# Reading a nanobody interface on thioredoxin

The target is the thiol reductase thioredoxin, possibly just one domain of it. Thioredoxins use a pair of cysteines to reduce disulfide bonds in other proteins.

Target sequence: MYWKFIHLELKSMTGIKGVWIRDVMELNEENFDREVIRSKIPVFVFFWASWCTACKRTQEMVKKLDGEYSEKMKIHSLNVDRNFTISERYNIRGVPTFIVFVDGSETKREIGAKSKKQLEEMISEFV

The binder is a nanobody, a single antibody domain with three binding loops called CDR1, CDR2 and CDR3.

Starting nanobody: QVQLVESGGGLVQPGRSLRLSCAASGYFSSPPPMAWYRQAPGKQRELVASISDDGRINYADSVKGRFTISRDNGKNTVYLQMNSLKPEDTAVYYCNVGAGLYWGQGTQVTVSS

Structure prediction before any mutation:
């Protein structure tokens, strides 16, 4: 189960409905298996760190992607400073890093700052 | 992309001192965690000293009182002052930034009589 309850209740981006896009679900050792490995739809994971200059702008892009693709793909983030074991498992060697998982397996990886269009191109192959 | 440039390694006699430096390229929006690791022949890479993102410092028991980690946040540089060196300190020393994310190429420290 993912906290994206607001994701399932996403309303129009217009001011009439007052849509407030929350932070995407943060992954950790307790939820990673359920939300990524056992997911029945593709999962996009944004790996980040608080000291990463590019990650703040990237986080806003990821929130928008979550709002746009929520029915077709899970979109989550993972703080590498708080999740060393998972970061090591997937050999995260820089932030930001983006990985698409399909049936629990890493299928695509991009490293470094990306535009929203580049991230859309990355995920469009899986939706 | 962060690149790390290490310096300060070498061959020294027991009891002498060395100072390792590691300069990280780029800008960080807040201080990242920084650390020194070492790997002796035939052994796994081991933590020597670290500074966490909130400034907490830790040392391996084998180096406490002899080694000092410090950093210059204005220059994105981390240092390891190594005093009273012993043959057991012989290893390749690696700079790490970002809790395992960015690694230097390593600098050899050899302590031999």
């Amino acid at each position: 189960m993912y906290w994206k309850f607001i994701h399932l209740e996403l309303k129009s981006m217009t001011g009439i409905k007052g849509v407030w896009i929350r932070d995407v679900m943060e992954l950790n050792e307790e939820n990673f298996d359920r939300e990524v490995i056992r997911s029945k739809i593709p999962v996009f994971v944004f790996f980040w760190a608080s000291w990463c200059t590019a990650c703040k702008r990237t986080q806003e892009m990821v929130k928008k992607l979550d709002g746009e693709y929520s029915e077709k793909m899970k979109i989550h983030s993972l703080n590498v400073d708080r999740n060393f074991t998972i970061s090591e498992r997937y050999n995260i060697r820089g932030v930001p890093t983006f990985i698409v998982f399909v049936d629990g397996s890493e299928t695509k990886r991009e490293i470094g700052a990306k535009s929203k269009k580049q991230l859309e191109e990355m995920i469009s192959e899986f939706v | 992309q962060v690149q790390l440039v290490e310096s300060g390694g070498g061959l020294v006699q027991p009891g002498r001192s060395l100072r390792l430096s590691c300069a990280a390229s780029g800008y960080f929006s807040s201080p990242p965690p920084m650390a020194w690791y070492r790997q002796a022949p035939g052994k796994q890479r081991e933590l020597v000293a670290s500074i966490s993102d909130d400034g907490r410092i830790n040392y391996a028991d084998s180096v406490k009182g002899r080694f000092t980690i410090s950093r210059d946040n204005g220059k994105n540089t981390v240092y390891l002052q190594m005093n009273s060196l012993k043959p057991e300190d012989t290893a390749v020393y690696y700079c790490n930034v970002g809790a395992g994310l960015y690694w230097g190429q390593g600098t050899q420290v050899t302590v031999s009589s």

The site takes in the target's loop from S50 to T53, neighboring loops around D81 and from I92 to V95, and a helix carrying F84. Residues are numbered sequentially along each chain, without an antibody numbering scheme. Every structure and outcome here is computed, and none has been measured.

At the start, the binder's F28, S30, P32 and P33 in CDR1 lie against the target's W51, as do its L101 and Y102 in CDR3. In CDR2, the binder's D53 sits near the target's D81 and R82. Each step mutates the best design so far, and a variant is carried forward only if it does better.

## The loops around the target's W51

Step 1 puts P32->L into CDR1, and the target is predicted to be engaged far worse than by the starting design. The proline rests against the target's W51, whereas the leucine variant cannot be docked reliably. Leucine is also hydrophobic, but proline's ring restrains the backbone as well, which may hold the loop in shape.

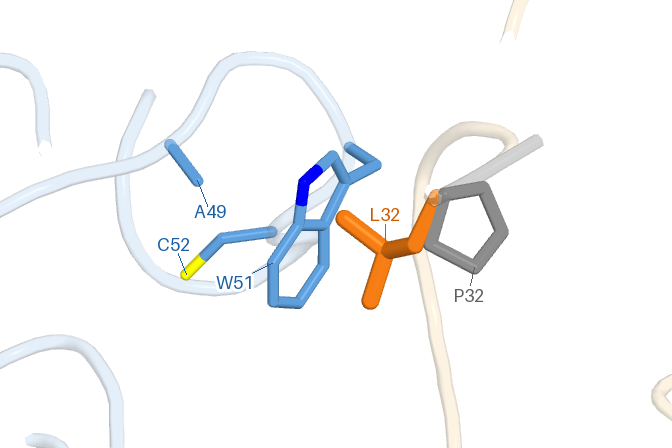
P32->L near the target's A49, W51 and C52, with the variant laid onto the earlier pose; in close-ups the old side chain is gray, the new one orange and target residues blue. Dashes in these pictures mark polar contacts in a single prediction; a bond that most other predictions lack is treated as absent in the text.

Step 2 changes CDR3 by G98->L. What follows is a large drop in predicted binding. The glycine only grazes the target's W51 and D81, and with leucine the model finds no convincing placement. A light contact need not mean spare room: leucine may crowd the interface, or the loop may need glycine's unusual backbone freedom.

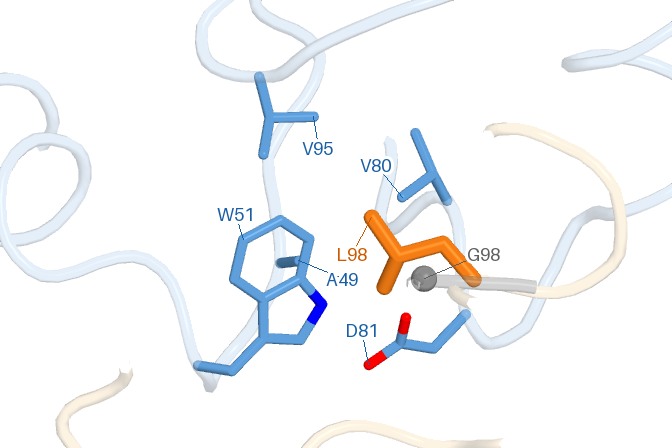
G98->L with the target's A49, W51, V80, D81 and V95.

In step 3, on combining S30->F, P32->A and D53->Q, predicted binding suffers badly. The binder's S30 and P32 both touch the target's W51, while its D53 forms a salt bridge with the target's R82 and lies near the like-charged D81. The variant's position is uncertain. Bulk, loop stiffness and charge change together, so no single mutation can be blamed.

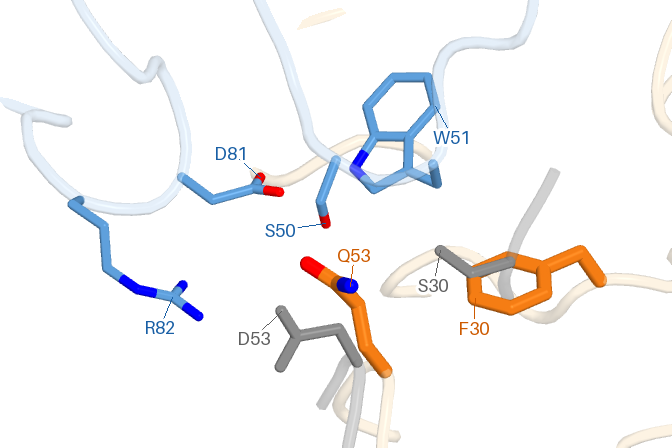
D53->Q and S30->F, laid onto the earlier pose, with the target's S50, W51, D81 and R82.

With L101->Q in place in step 4, predicted binding is far weaker than in the best design so far. This CDR3 leucine nestles among the target's W51, I92, R93 and V95, and glutamine yields no dependable complex. The surroundings are largely nonpolar, so an amide would probably give up its water without finding hydrogen-bond partners.

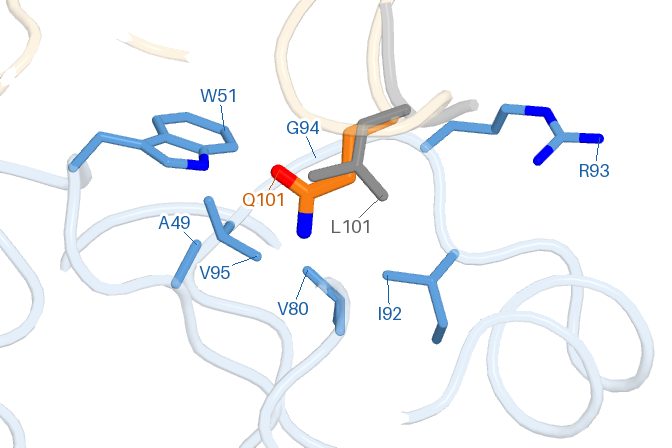
L101->Q, laid onto the earlier pose, with the target's A49, W51, V80 and I92 through V95.

Step 5 makes P32->G, and the computed result is a severe impairment. The proline's contact with the target's W51 gives way to an unresolved arrangement. Glycine offers no side chain and frees the backbone, so it plausibly loses both packing and stiffness.

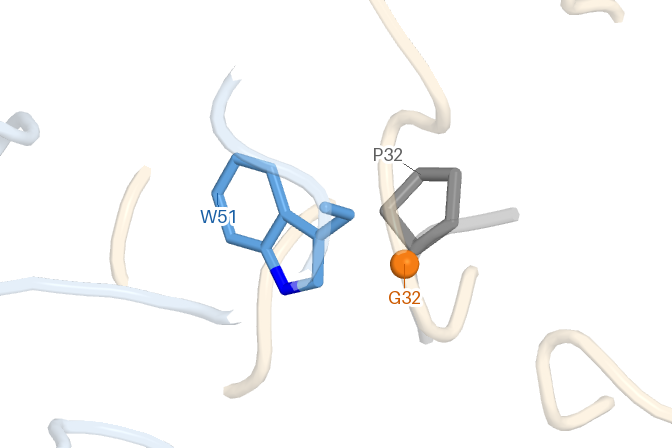
P32->G, laid onto the earlier pose, beside the target's W51.

In step 6, with P32->Y, modelled binding suffers greatly. An aromatic ring could in principle stack on the target's W51 where the proline sits, but no trustworthy pose emerges. Small, aliphatic and aromatic replacements have now each fared poorly alone, which suggests that proline's own geometry matters.

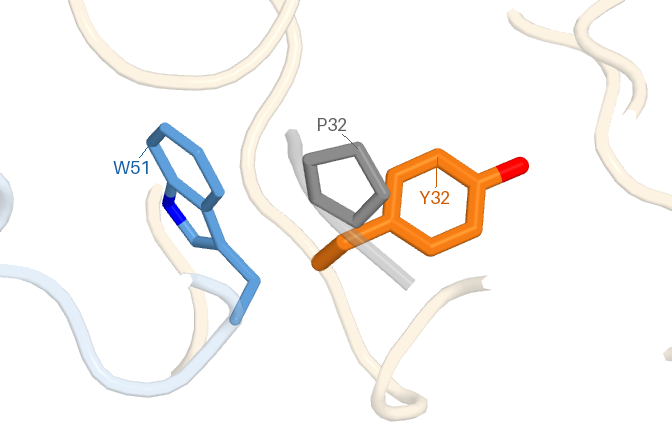
P32->Y beside the target's W51.

## CDR3 along the target's I92 to V95

With Y27->N, G100->K and L101->G together in step 7, the target is predicted to be held far less well. Beforehand, the binder's Y27 makes a backbone hydrogen bond to the target's T53, G100 brushes the target's I92 and R93, and L101 fills the hollow beside W51. Afterward the docking is unreliable. Emptying that hollow and bringing a positive charge near R93 are both plausible costs, but this step cannot separate them.

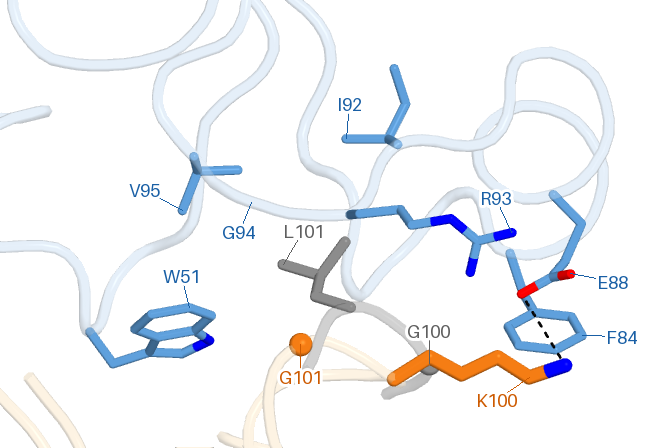
L101->G and G100->K with the target's W51, F84, E88 and I92 through V95.

Step 8 alters CDR3 by Y102->L, and a large loss of predicted binding follows. The tyrosine lies against the target's W51 and G94 and hydrogen-bonds to the backbone of V95. The leucine variant has no well-defined placement. It stays hydrophobic but lacks the flat ring and hydroxyl that seem to suit this exposed stretch of backbone.

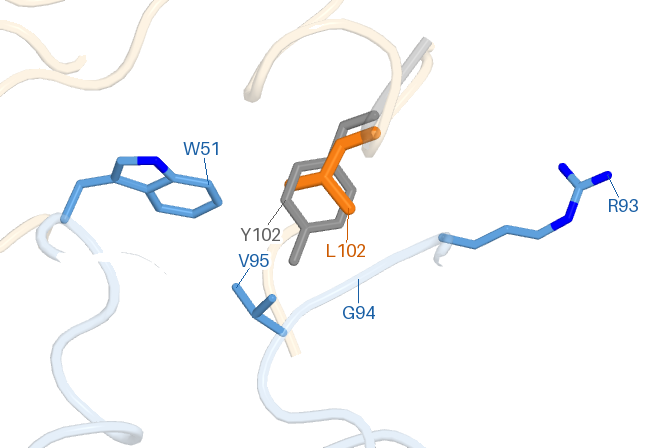
Y102->L with the target's W51, R93, G94 and V95.

## CDR1 along the target's S50 to T53

In step 9, with S30->D, predicted binding suffers, plainly though less drastically than in the earlier steps. Serine sits against the target's W51, and aspartate leaves the pose in doubt. The size change is modest, so the likelier problem is a negative charge partly shielded from water by the tryptophan.

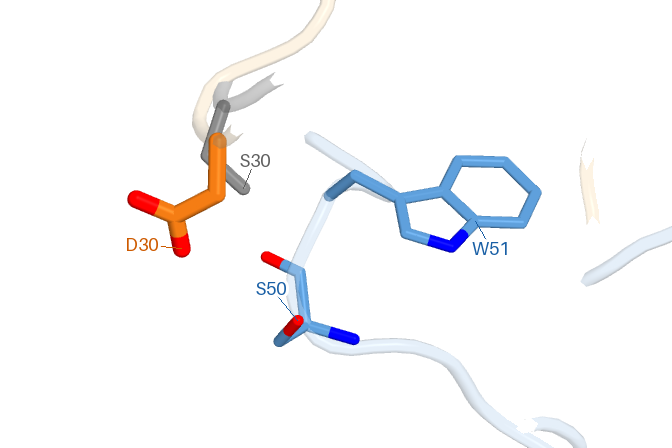
S30->D with the target's S50 and W51.

With P33->L in place in step 10, the modelled complex is far poorer than the best design so far. This proline touches the target's W51 and D81, and the leucine variant does not settle convincingly on the site. The binder has consecutive prolines from 31 to 33, and this one probably helps fix the loop's path.

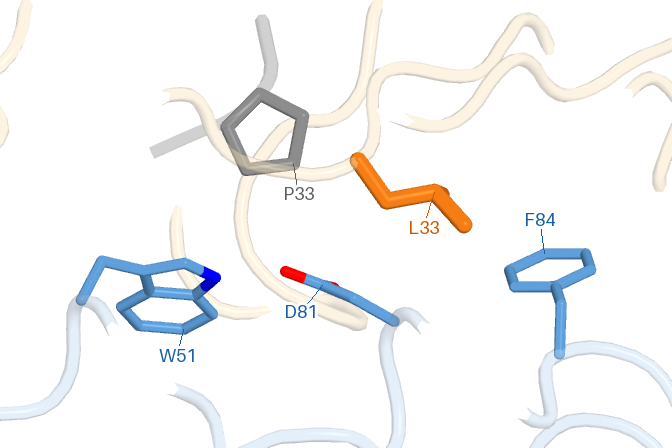
P33->L with the target's W51, D81 and F84.

Step 11 changes CDR1 by Y27->L, with essentially no net effect on predicted binding. Leucine keeps the hydrogen bond to the target's T53, which is understandable because the binder's backbone supplies it. Elsewhere, the binder's A99 comes to rest on the target's F84 without a clear overall gain. The mutation is not carried forward.

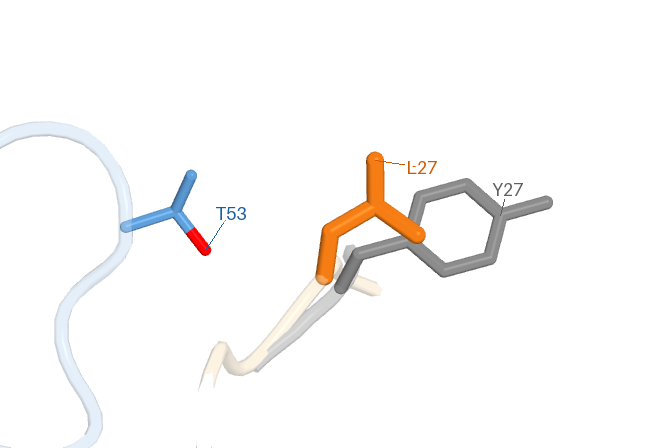
Y27->L beside the target's T53.

## The surface from W51 to F84 and G94

In step 12, with Y102->W, predicted binding falls sharply. Tyrosine's contacts with the target's W51, G94 and V95 are replaced by an uncertain pose. Tryptophan is aromatic too, but it is wider and carries its hydrogen-bond donor elsewhere. Taken with the leucine result, this suggests that the position needs tyrosine's particular shape and hydroxyl.

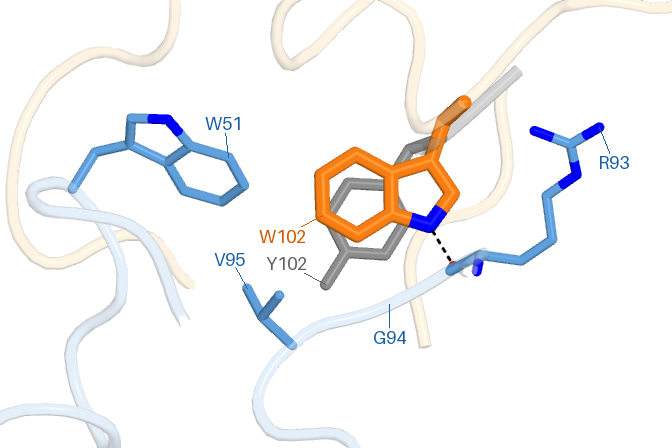
Y102->W with the target's W51, R93, G94 and V95.

With S30->T, P31->F and L101->I in step 13, the target is predicted to be engaged better, and this becomes the best design so far. Where serine simply touches the target's W51, threonine hydrogen-bonds to its backbone. Position 31 only skims W51, as either proline or phenylalanine.

Isoleucine at 101 keeps leucine's contacts with the target's W51, I92 and R93, gives up V95, and adds V80 and G94. The binder's W103 also meets the target's R93. Isoleucine branches closer to the backbone and may fit the hollow more snugly, but the credit belongs to the three mutations together.

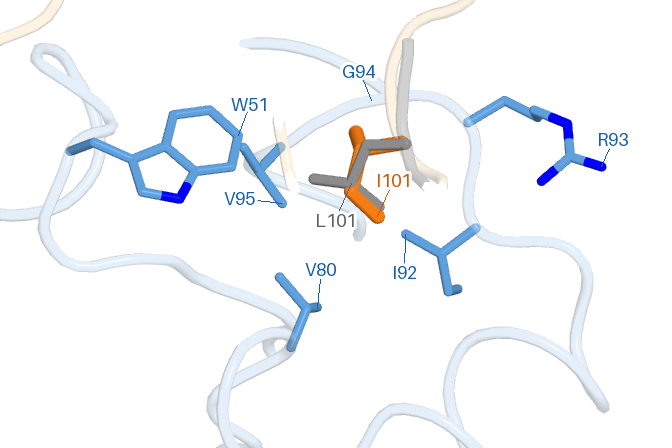
L101->I with the target's W51, V80 and I92 through V95.

Step 14 changes that new design by A99->M in CDR3. Predicted binding is enhanced, and the mutation is kept. Alanine hardly reaches the target's D81 and F84, while methionine lies against both. Its long, flexible, sulfur-containing side chain suits an aromatic neighbor, so the gain probably comes from covering the helix surface at F84.

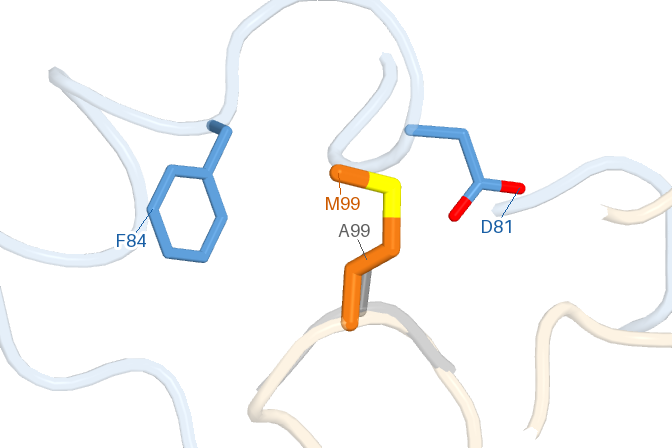
A99->M with the target's D81 and F84.

## Side chains flanking W51

In step 15, on adding T30->W, I101->L and Y102->H, predicted binding suffers heavily. In the best design so far, the binder's T30 now only lightly touches the target's S50 and W51, while I101 and Y102 hold their places along the target's R93 and G94. The variant cannot be positioned with confidence. Histidine is probably too short to reproduce tyrosine's bond to the target's V95, though the three effects are entangled.

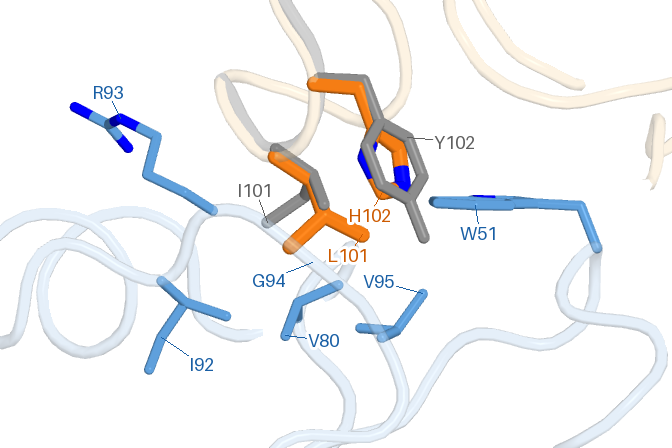
I101->L and Y102->H, laid onto the earlier pose, with the target's W51, V80 and I92 through V95.

With I101->Y in step 16, the target is expected to be bound far more weakly than by the best design so far. Isoleucine fits among the target's W51, V80, I92, R93 and G94, and tyrosine gives no credible arrangement. A long, rigid ring with a polar tip probably cannot enter a hollow suited to a compact aliphatic group.

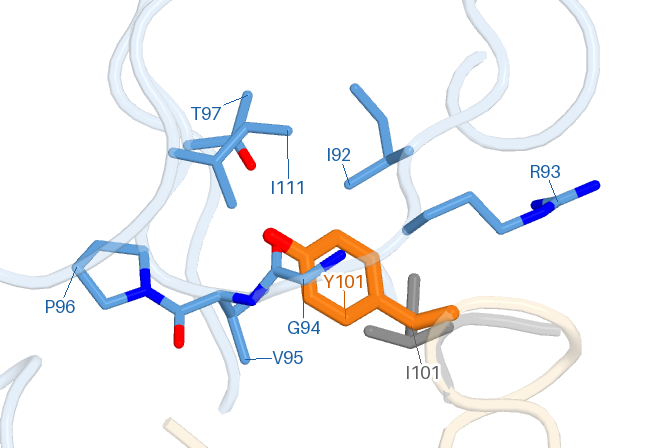
I101->Y, laid onto the earlier pose, with the target's I92 through T97 and I111.

Step 17 makes T30->W alone, and the computed outcome is a large impairment. Threonine just brushes the target's S50 and W51, and tryptophan leaves the docking unresolved, plausibly for lack of room beside that loop. This mutation could account for step 15 by itself, so that step says little about its other two mutations.

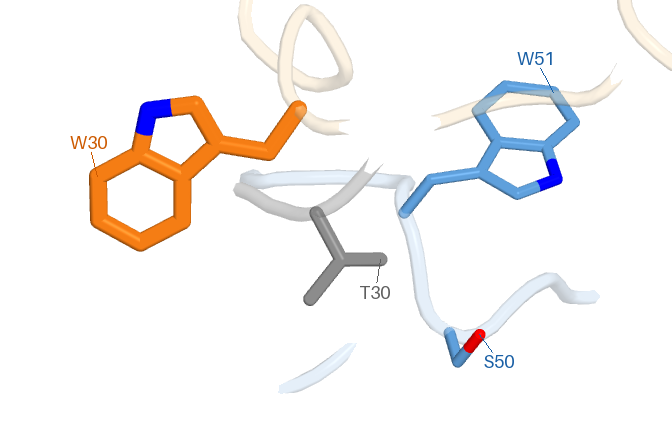
T30->W, laid onto the earlier pose, with the target's S50 and W51.

In step 18, with T30->F, G100->H and I101->L, modelled binding again suffers greatly. Beforehand, the binder's T30 skirts the target's W51, G100 makes a backbone hydrogen bond to the target's R93, and I101 fills the hollow. No reliable pose remains. The result agrees with every other variant carrying an aromatic at 30, although replacing the glycine could also disturb CDR3.

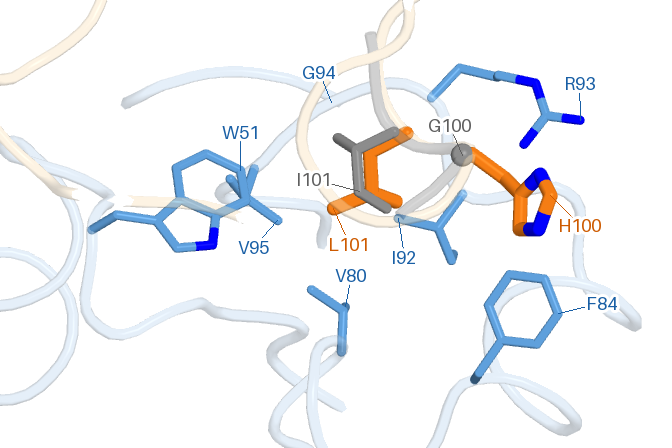
I101->L and G100->H, laid onto the earlier pose, with the target's W51, V80, F84 and I92 through V95.

## CDR2 and the target's D81

With D53->L in place in step 19, the target is predicted to be engaged better than by the best design so far, and the mutation is kept. By this stage the binder's aspartate has lost its salt bridge to the target's R82 but still lies near the negative D81. Leucine rests against D81 instead, while the binder's P33 loses its contact there.

Removing the repulsion is the likely benefit. Step 3 also removed this charge, but with two other mutations and with the salt bridge still present, so the results do not conflict.

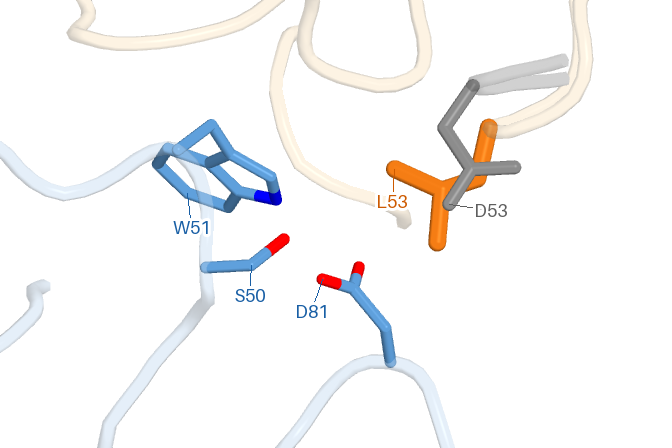
D53->L with the target's S50, W51 and D81.

## What this target wants from a binder

The best design overall carries S30->T, P31->F, D53->L, A99->M and L101->I. It is predicted to bind far better than the starting nanobody, and its interface is modelled with confidence.

Final nanobody: QVQLVESGGGLVQPGRSLRLSCAASGYFSTFPPMAWYRQAPGKQRELVASISLDGRINYADSVKGRFTISRDNGKNTVYLQMNSLKPEDTAVYYCNVGMGIYWGQGTQVTVSS

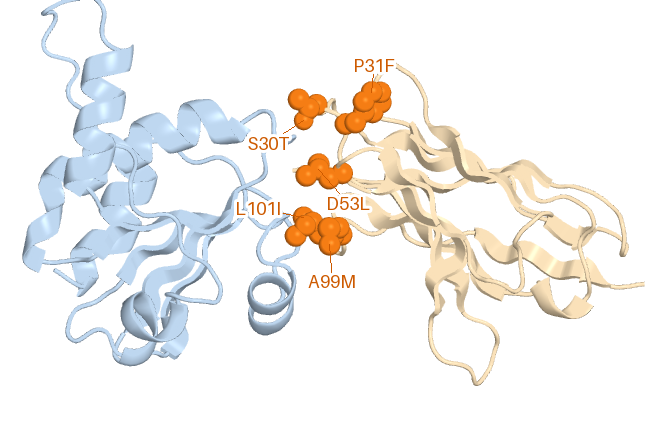
The whole final complex, with the target pale blue, the binder pale orange and side chains that differ from the start as orange spheres.

The predictions favor a binder that surrounds the target's W51, here with F28, P32, P33, I101 and Y102. Hydrogen bonds align the loops: the binder's S29 bonds to the backbone of the target's S50 and W51, and its Y102 to that of V95, while the backbones of its Y27 and G100 bond to the target's T53 and R93.

At the core, the predictions favor prolines at binder positions 32 and 33, glycine at 98, a branched aliphatic side chain at 101 and tyrosine at 102. Position 30 does best small and uncharged, while 27 tolerates leucine and 31 accommodates phenylalanine. The gains traceable to single mutations lie at the edges, with methionine at 99 reaching the target's F84 and uncharged leucine at 53 beside its D81.

The predictions argue against bulk or negative charge at 30, a polar or aromatic side chain at 101, replacing the prolines at 32 and 33 or the tyrosine at 102, and leaving an unpaired acidic residue next to the target's D81.